Designing a minibinder for a HotDog ACOT-type protein

Our target was a HotDog ACOT-type domain-containing protein from Lactobacillaceae. The site comprised an exposed strand, a neighbouring helix and the loops around them.

The target sequence: MKNAFYQVEMGDFFVSSGMLNHLNILHGGVLLKHCDSTVGVLANRYSQSRVLTVAIKNFNFACPAHVGDHIWFRVTLLKTGHHSMTFAVSIFSQGFEDSTATKIGEGLMVFVAVSEKLRPVLVKPYVVTDAEQQTKLNELMSKFDV

The starting binder, 70 residues long: MGRVKSLDIVFSKDDDADDEEFYSLARAFLDNFFELDDTNGEWERYGAEFNFEFGPKYKVSVSVEIERDN

A model of the two together, with the target as the first chain:
């Protein structure tokens, strides 16, 4: 059975003044909360189940974001276990006057699929059979040491 | 201070631990970690490294490394 390479750009928002830390840049906790919600939607769609975060790994935030910046996420499903899904996340920012986006951070997130009673449920196997897509997936997994 | 060079938050439990309790605790921890305004700002500013054991069967590990200016 063939599965497609699962990558989506989503979860966009604009940085407002209420989202800043004491340095007047986007608060890291606010950014992570948006990221968690965004990847959770994809995990829910893939598994058709309630999902919960069990790891946030190897995240870095290389560049600050400021009021008015447009933020979004590129989310790629890397692999599945029996109940788990591992995603690579890239975070992009683009200022109002900027012609191009900047990657401001990246990392890994792991979700588990659960029932309404918070018990693990099975996740369908993630298999990518297209050679070009498998090569891209292998490059991402190597980058994040997965 | 600096930028976040690396951030890791990992939850684990013993195989025989109750799943419902574990996942409830993990969700609550993350919500709290994201929502604490001054405390969340502190890990972004000063970093963090700690391990918590929630009872005998559950663990959370947090590591935040900050990149310094020089």
């Amino acid at each position: 059975m063939k599965n497609a390479f699962y990558q989506v750009e989503m979860g966009d928002f604009f940085v407002s003044s209420g989202m800043l830390n004491h340095l007047n840049i986007l608060h890291g906790g606010v950014l992570l909360k948006h990221c968690d919600s965004t990847v959770g939607v994809l995990a829910n769609r893939y598994s058709q189940s309630r999902v919960l975060t069990v790891a946030i790994k190897n995240f870095n935030f290389a560049c600050p974001a400021h009021v008015g910046d447009h933020i979004w996420f590129r989310v790629t499903l890397l692999k599945t276990g029996h109940h788990s899904m591992t995603f690579a996340v890239s975070i992009f920012s683009q200022g109002f006057e900027d012609s191009t986006a900047t990657k401001i951070g990246e990392g890994l997130m792991v979700f588990v699929a659960v029932s309404e009673k918070l018990r693990p449920v099975l996740v369908k196997p993630y298999v990518v059979t297209d050679a070009e897509q498998q090569t891209k997936l292998n490059e991402l997994m190597s980058k994040f040491d997965v | 201070m600096g930028r976040v060079k690396s951030l890791d938050i990992v939850f684990s439990k013993d195989d025989d631990a109750d799943d419902e309790e574990f996942y409830s605790l993990a969700r609550a921890f993350l919500d709290n970690f994201f929502e604490l305004d001054d405390t969340n700002g502190e890990w972004e500013r000063y970093g963090a490294e700690f391990n918590f054991e929630f009872g005998p069967k559950y663990k959370v590990s947090v590591s935040v490394e900050i990149e310094r200016d020089n």

The binder's first strand paired with the target's backbone from Val54 to Phe59, and its first helix lay alongside, reaching target residues including Leu52, Lys33 and Asp36. All the structures and binding effects here came from computation rather than measurement. Every substitution was in the binder, and each mutant was built on, and compared with, the best design so far.

We began with Tyr23Gln, and predicted affinity fell sharply. In the binder's first helix, Tyr23 had nestled among the target's Leu52, Val54, Val112, Val114, Leu118 and Pro120. The mutant had no reliable pose, probably because a smaller, polar glutamine could not cover that hydrophobic patch.

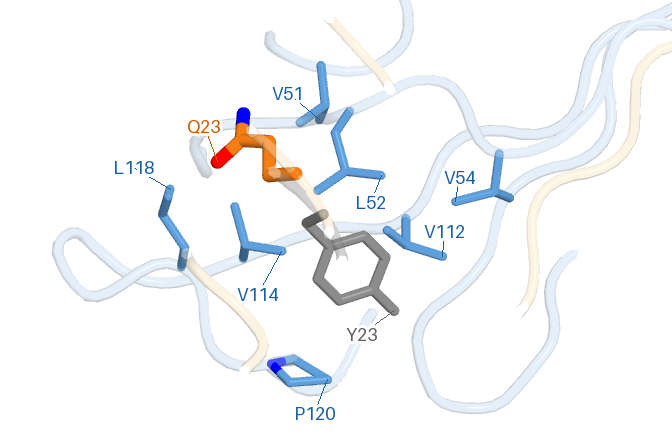
Tyr23Gln near target Leu52, Val54, Val112, Val114, Leu118 and Pro120, with the old side chain gray, the new orange and the target blue. Each close-up shows one of several predicted models, with close polar atoms joined by dashes; the text counts only contacts that most of the models share.

Phe11Lys with Glu44Met ranked far worse, with no convincing placement. Phe11 had paired with the backbone of target Val54 and rested against that residue, while Glu44, in the second helix, had hydrogen-bonded to target Asn21 and Gly28. Either adding charge at the first position or removing polarity at the second could have been responsible.

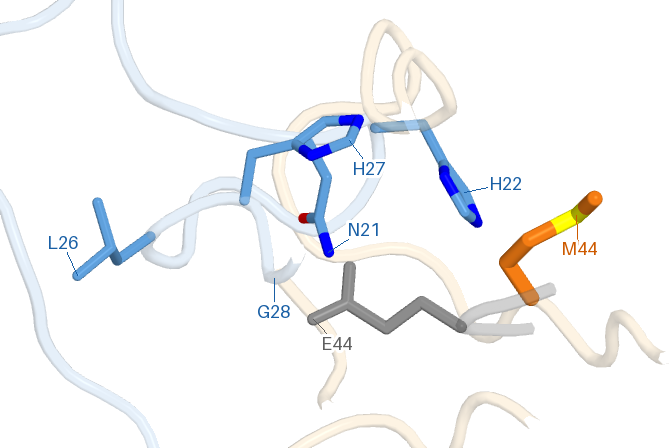
Glu44Met, overlaid on the earlier pose, near target Asn21, His22 and Gly28.

Asp8Leu brought a steep fall in predicted affinity and left the pose uncertain. On the binder's first strand, Asp8 had lain against target Lys57 and hydrogen-bonded to the backbone of Asn58. Leucine's side chain cannot hydrogen-bond, so this spot seemed to need polarity.

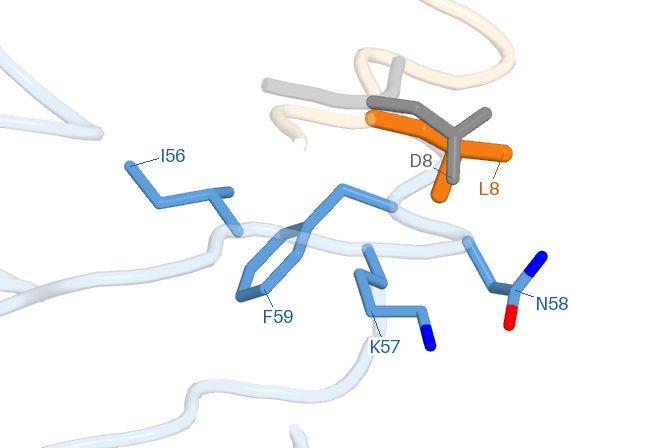
Asp8Leu, overlaid on the earlier pose, near target Lys57 and Asn58.

Leu30Gln ranked much worse. Leu30, in the first helix, had touched target Thr53, and glutamine kept that contact while adding hydrogen bonds. But binder Leu7 lost contacts with target Asn58 and Phe59, and the new bonds may not have repaid the cost of burying an amide.

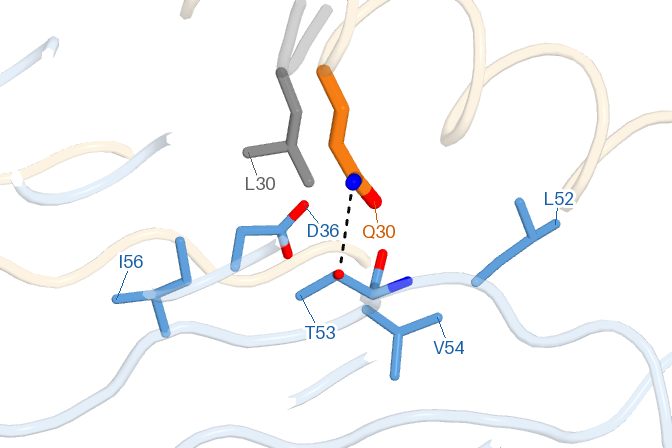
Leu30Gln near target Leu52, Thr53 and Val54.

With Asp8Thr and Arg45Tyr, predicted affinity rose. Thr8 kept aspartate's contacts and added a hydrogen bond to target Asn58, plausibly helped by threonine's hydroxyl and its preference for strands. Tyr45, in the second helix, gave up arginine's hold on target His22, which binder Asp37 now bonded instead. Neither substitution could be credited alone, and both were carried forward.

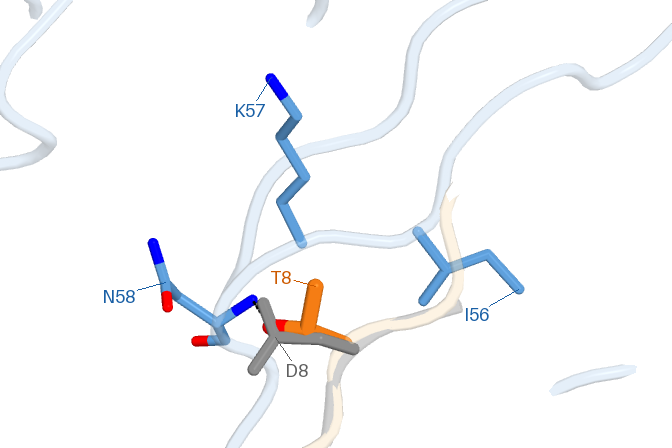
Asp8Thr near target Ile56, Lys57 and Asn58.

Asn32Asp with the reversal Tyr45Arg ranked far worse. Arg45 regained target His22, while binder position 32, in the first helix, made no lasting target contact in either form. Binder Thr8 and Leu36 lost hydrogen bonds, but which substitution caused that was unclear.

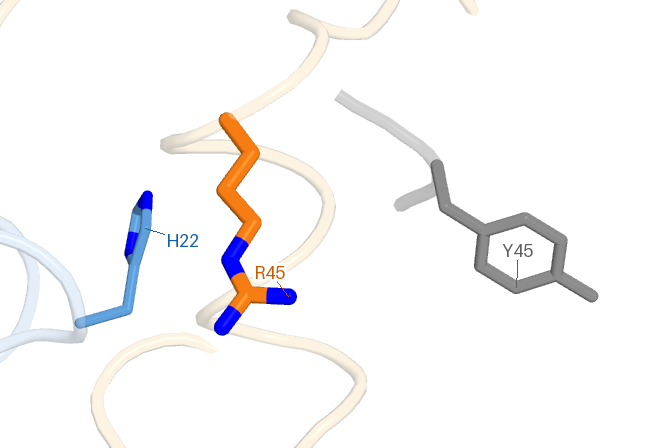
Tyr45Arg near target His22, with the old binder overlaid on the new pose.

Leu7Ala cut predicted affinity severely, and no dependable pose emerged. Leu7 had paired with the backbone of target Asn58 and Phe59, as alanine could in principle. Leucine's bulk may have supported the strand, and in the starting design it had also touched target Ile56 and Phe59.

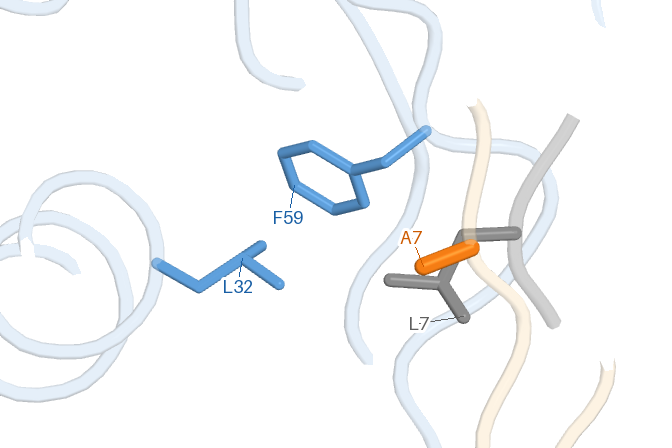
Leu7Ala near target Leu32 and Phe59.

Ala48Glu left the ranking essentially unchanged. Neither residue at this second-helix position steadily touched the target, which probably explained the tolerance for charge. We kept alanine.

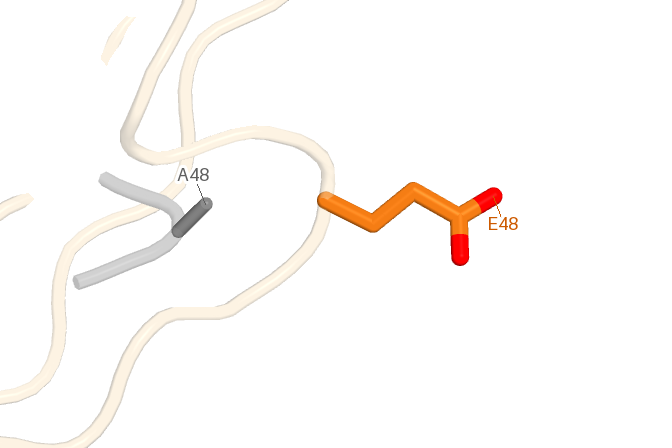
Ala48Glu, with the old binder overlaid on the new pose and no target residue close enough to draw.

Leu36Ala ranked better and became the best design so far. This binder loop residue bonded to target His27 through its backbone, both before and after. Elsewhere, binder Met1 reached target His22 and Arg3 gained contacts with Ile25 and Phe61, though some strand hydrogen bonds disappeared. Shedding an unused side chain may have let the binder settle differently.

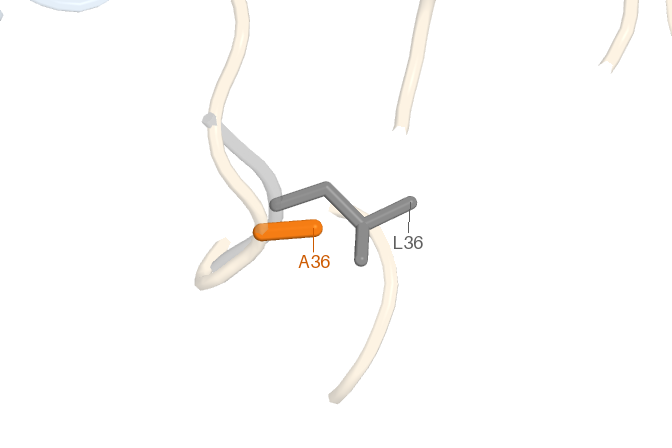
Leu36Ala, with no target residue close enough to draw.

Phe33Val with Ser63Asp made little difference to predicted affinity, and neither was kept. Val33, in the first helix, merely grazed target Gly29, where phenylalanine had made no steady contact. Position 63, on the binder's second strand, stayed clear of the target.

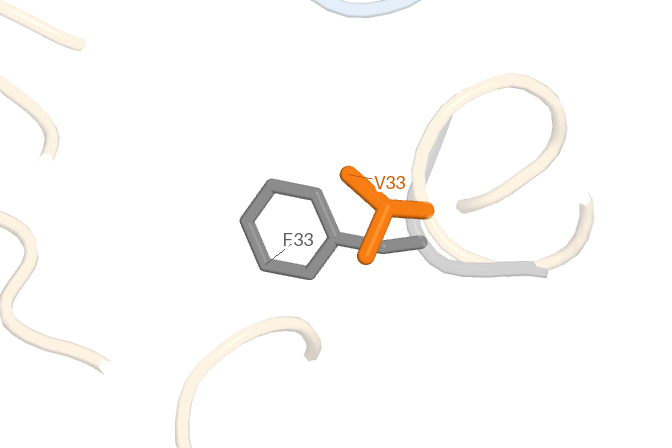
Phe33Val, with no target residue close enough to draw.

For Met1Glu with Asp38His, predicted affinity fell a long way. Met1 had rested on target His22 and Leu23, and the binder's loop residue Asp38 had hydrogen-bonded to target Asn21 and the backbone of Gly28. Neither replacement kept these contacts, so either loss could have mattered.

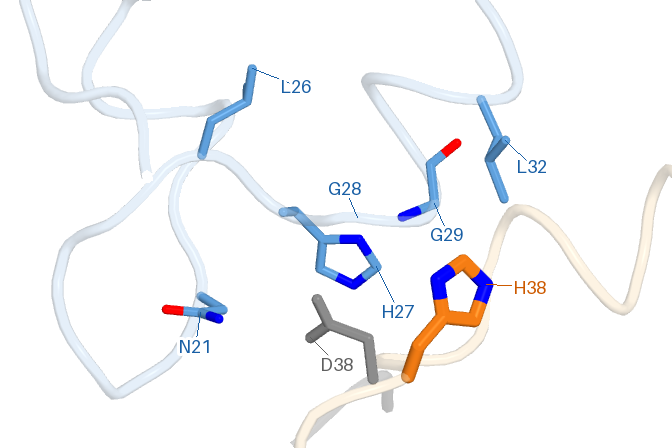
Asp38His near target Asn21, His27 and Gly28.

Next door in the loop, Asp37Gln ranked far worse. Aspartate had hydrogen-bonded to target His22, whereas glutamine touched Gly29 and bonded through its backbone to His27. Binder Met1 and Arg3 also lost contacts, suggesting that the short carboxylate had helped hold this end of the interface together.

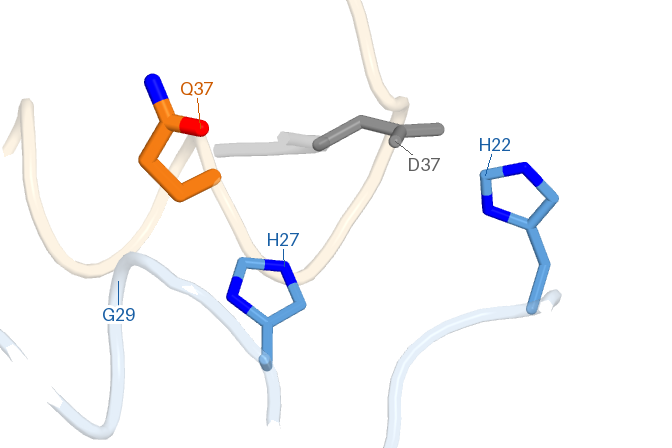
Asp37Gln near target His22, His27 and Gly29.

Ile9Asp with Asp19Glu produced a large drop in predicted affinity and no trustworthy pose. Ile9 had paired with the backbone of target Ile56, and Asp19, in the first helix, had touched target Pro120. Aspartate is a poor strand former, making it the likelier culprit, although it was not tried alone.

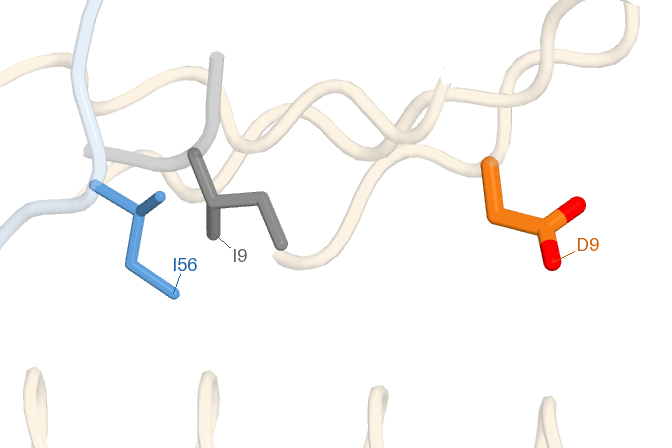
Ile9Asp, overlaid on the earlier pose, near target Ile56.

Thr8Ile with Asp38Arg ranked much worse and could not be placed reliably. Isoleucine lacked the hydroxyl that Thr8 had offered beside target Asn58, and arginine put a long, positive side chain where Asp38 had bonded to target Asn21 and Gly28. Both were plausible causes.

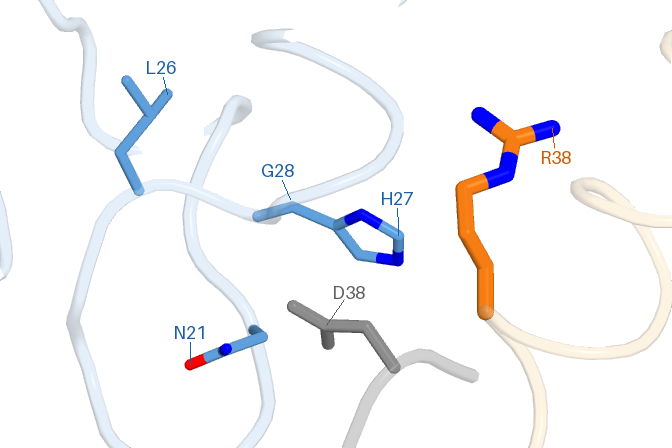
Asp38Arg, overlaid on the earlier pose, near target Asn21, His27 and Gly28.

Predicted affinity fell with Ser6Thr and Leu7Phe. Thr6 leaned on target Asn60, which serine had only brushed. Phe7 met target Leu32, Ile56, Phe59 and Phe61, just as leucine did in the best design so far. The ring may have crowded its neighbours, since binder Phe34 lost touch with target Ile56, but its effect was not isolated.

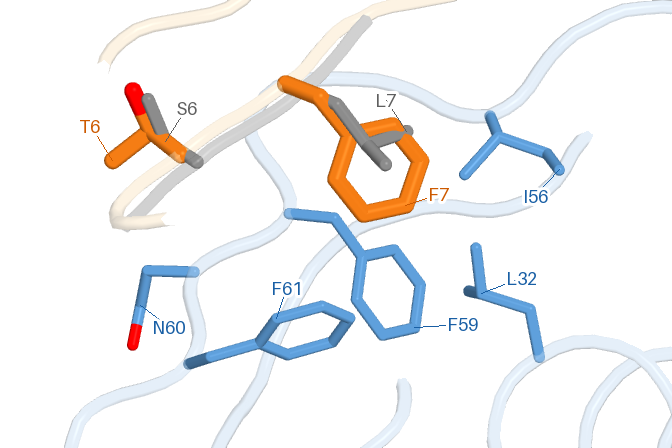
Leu7Phe and Ser6Thr near target Leu32, Ile56, Phe59, Asn60 and Phe61.

Glu20Val with Thr39His ranked worse. In the first helix, Val20 touched target Leu118 as glutamate had. In the loop, His39 kept threonine's contact with target Leu23 but lost Asn21. Binder Met1 and Arg3 also shed contacts, perhaps because the bulkier histidine disturbed that region.

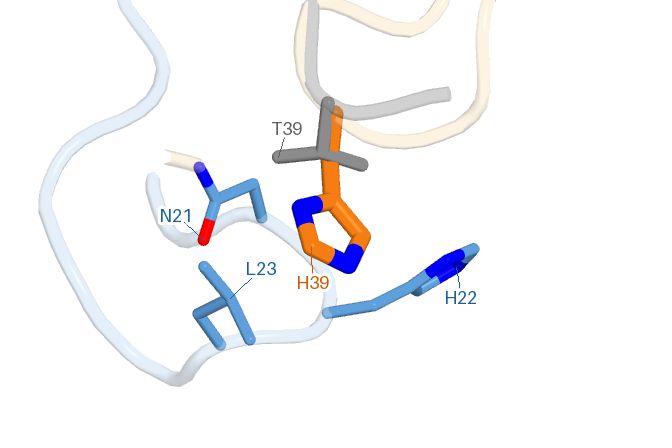
Thr39His near target Asn21, His22 and Leu23.

Phe33Val with Arg68Tyr raised predicted affinity, and both were carried forward. Neither position steadily touched the target, before or after. Binder Leu7 regained its backbone bond to target Asn58, but it had also done so in poorer mutants, so the contacts did not explain the gain.

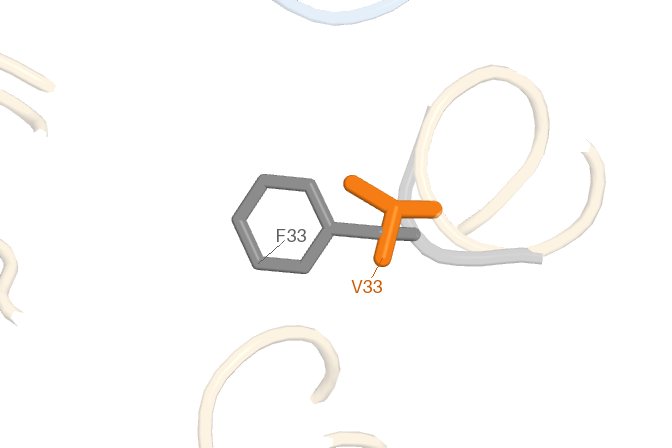
Phe33Val, with no target residue near enough to be shown.

Ser6Asp with Ser24Thr ranked far worse. On the strand, Asp6 exchanged serine's contact with target Asn60 for a hydrogen bond to Asn58, while binder Arg3 lost contacts with target Ile25, Phe61 and Pro64. Position 24, in the first helix, only skimmed target Leu118 either way. A shift of the strand was a possible cause.

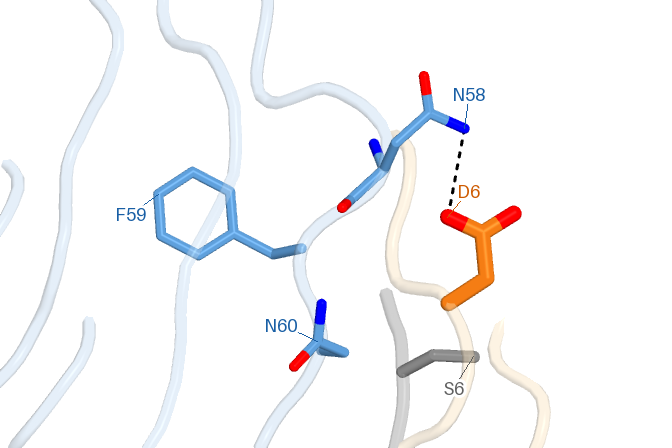
Ser6Asp near target Asn58, Phe59 and Asn60.

The best design overall carried Asp8Thr, Phe33Val, Leu36Ala, Arg45Tyr and Arg68Tyr. It ranked far better than the start, with a confidently modelled interface.

Its sequence: MGRVKSLTIVFSKDDDADDEEFYSLARAFLDNVFEADDTNGEWEYYGAEFNFEFGPKYKVSVSVEIEYDN

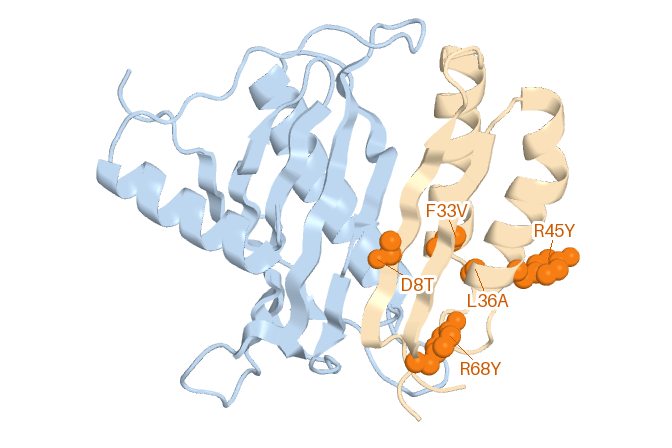
The final complex, with the target pale blue, the binder pale orange and side chains differing from the start as orange spheres.

So what did this target want? The predictions favored a binder strand paired along target Val54 to Phe61, with leucine at binder position 7 and a small polar residue at 8. Hydrophobic Ile9 and Phe11 also looked worth keeping, though they were changed only in pairs. In the first helix, the predictions favored aromatic Tyr23 on the patch around target Leu52 and Val114, and nonpolar Leu30 against Thr53. Binder Arg27, salt-bridged to target Asp36, and Phe34 and Trp43, against target Leu32, contributed contacts but went untested. The binder's loop did best with a small residue at 36 and aspartates at 37 and, less certainly, 38, facing target His22 and Asn21.

The predictions argued against polar replacements at binder positions 23 and 30, shrinking Leu7, a purely hydrophobic position 8 and larger side chains at 37 to 39. An extra hydrogen bond was no guarantee of a better ranking when contacts elsewhere gave way.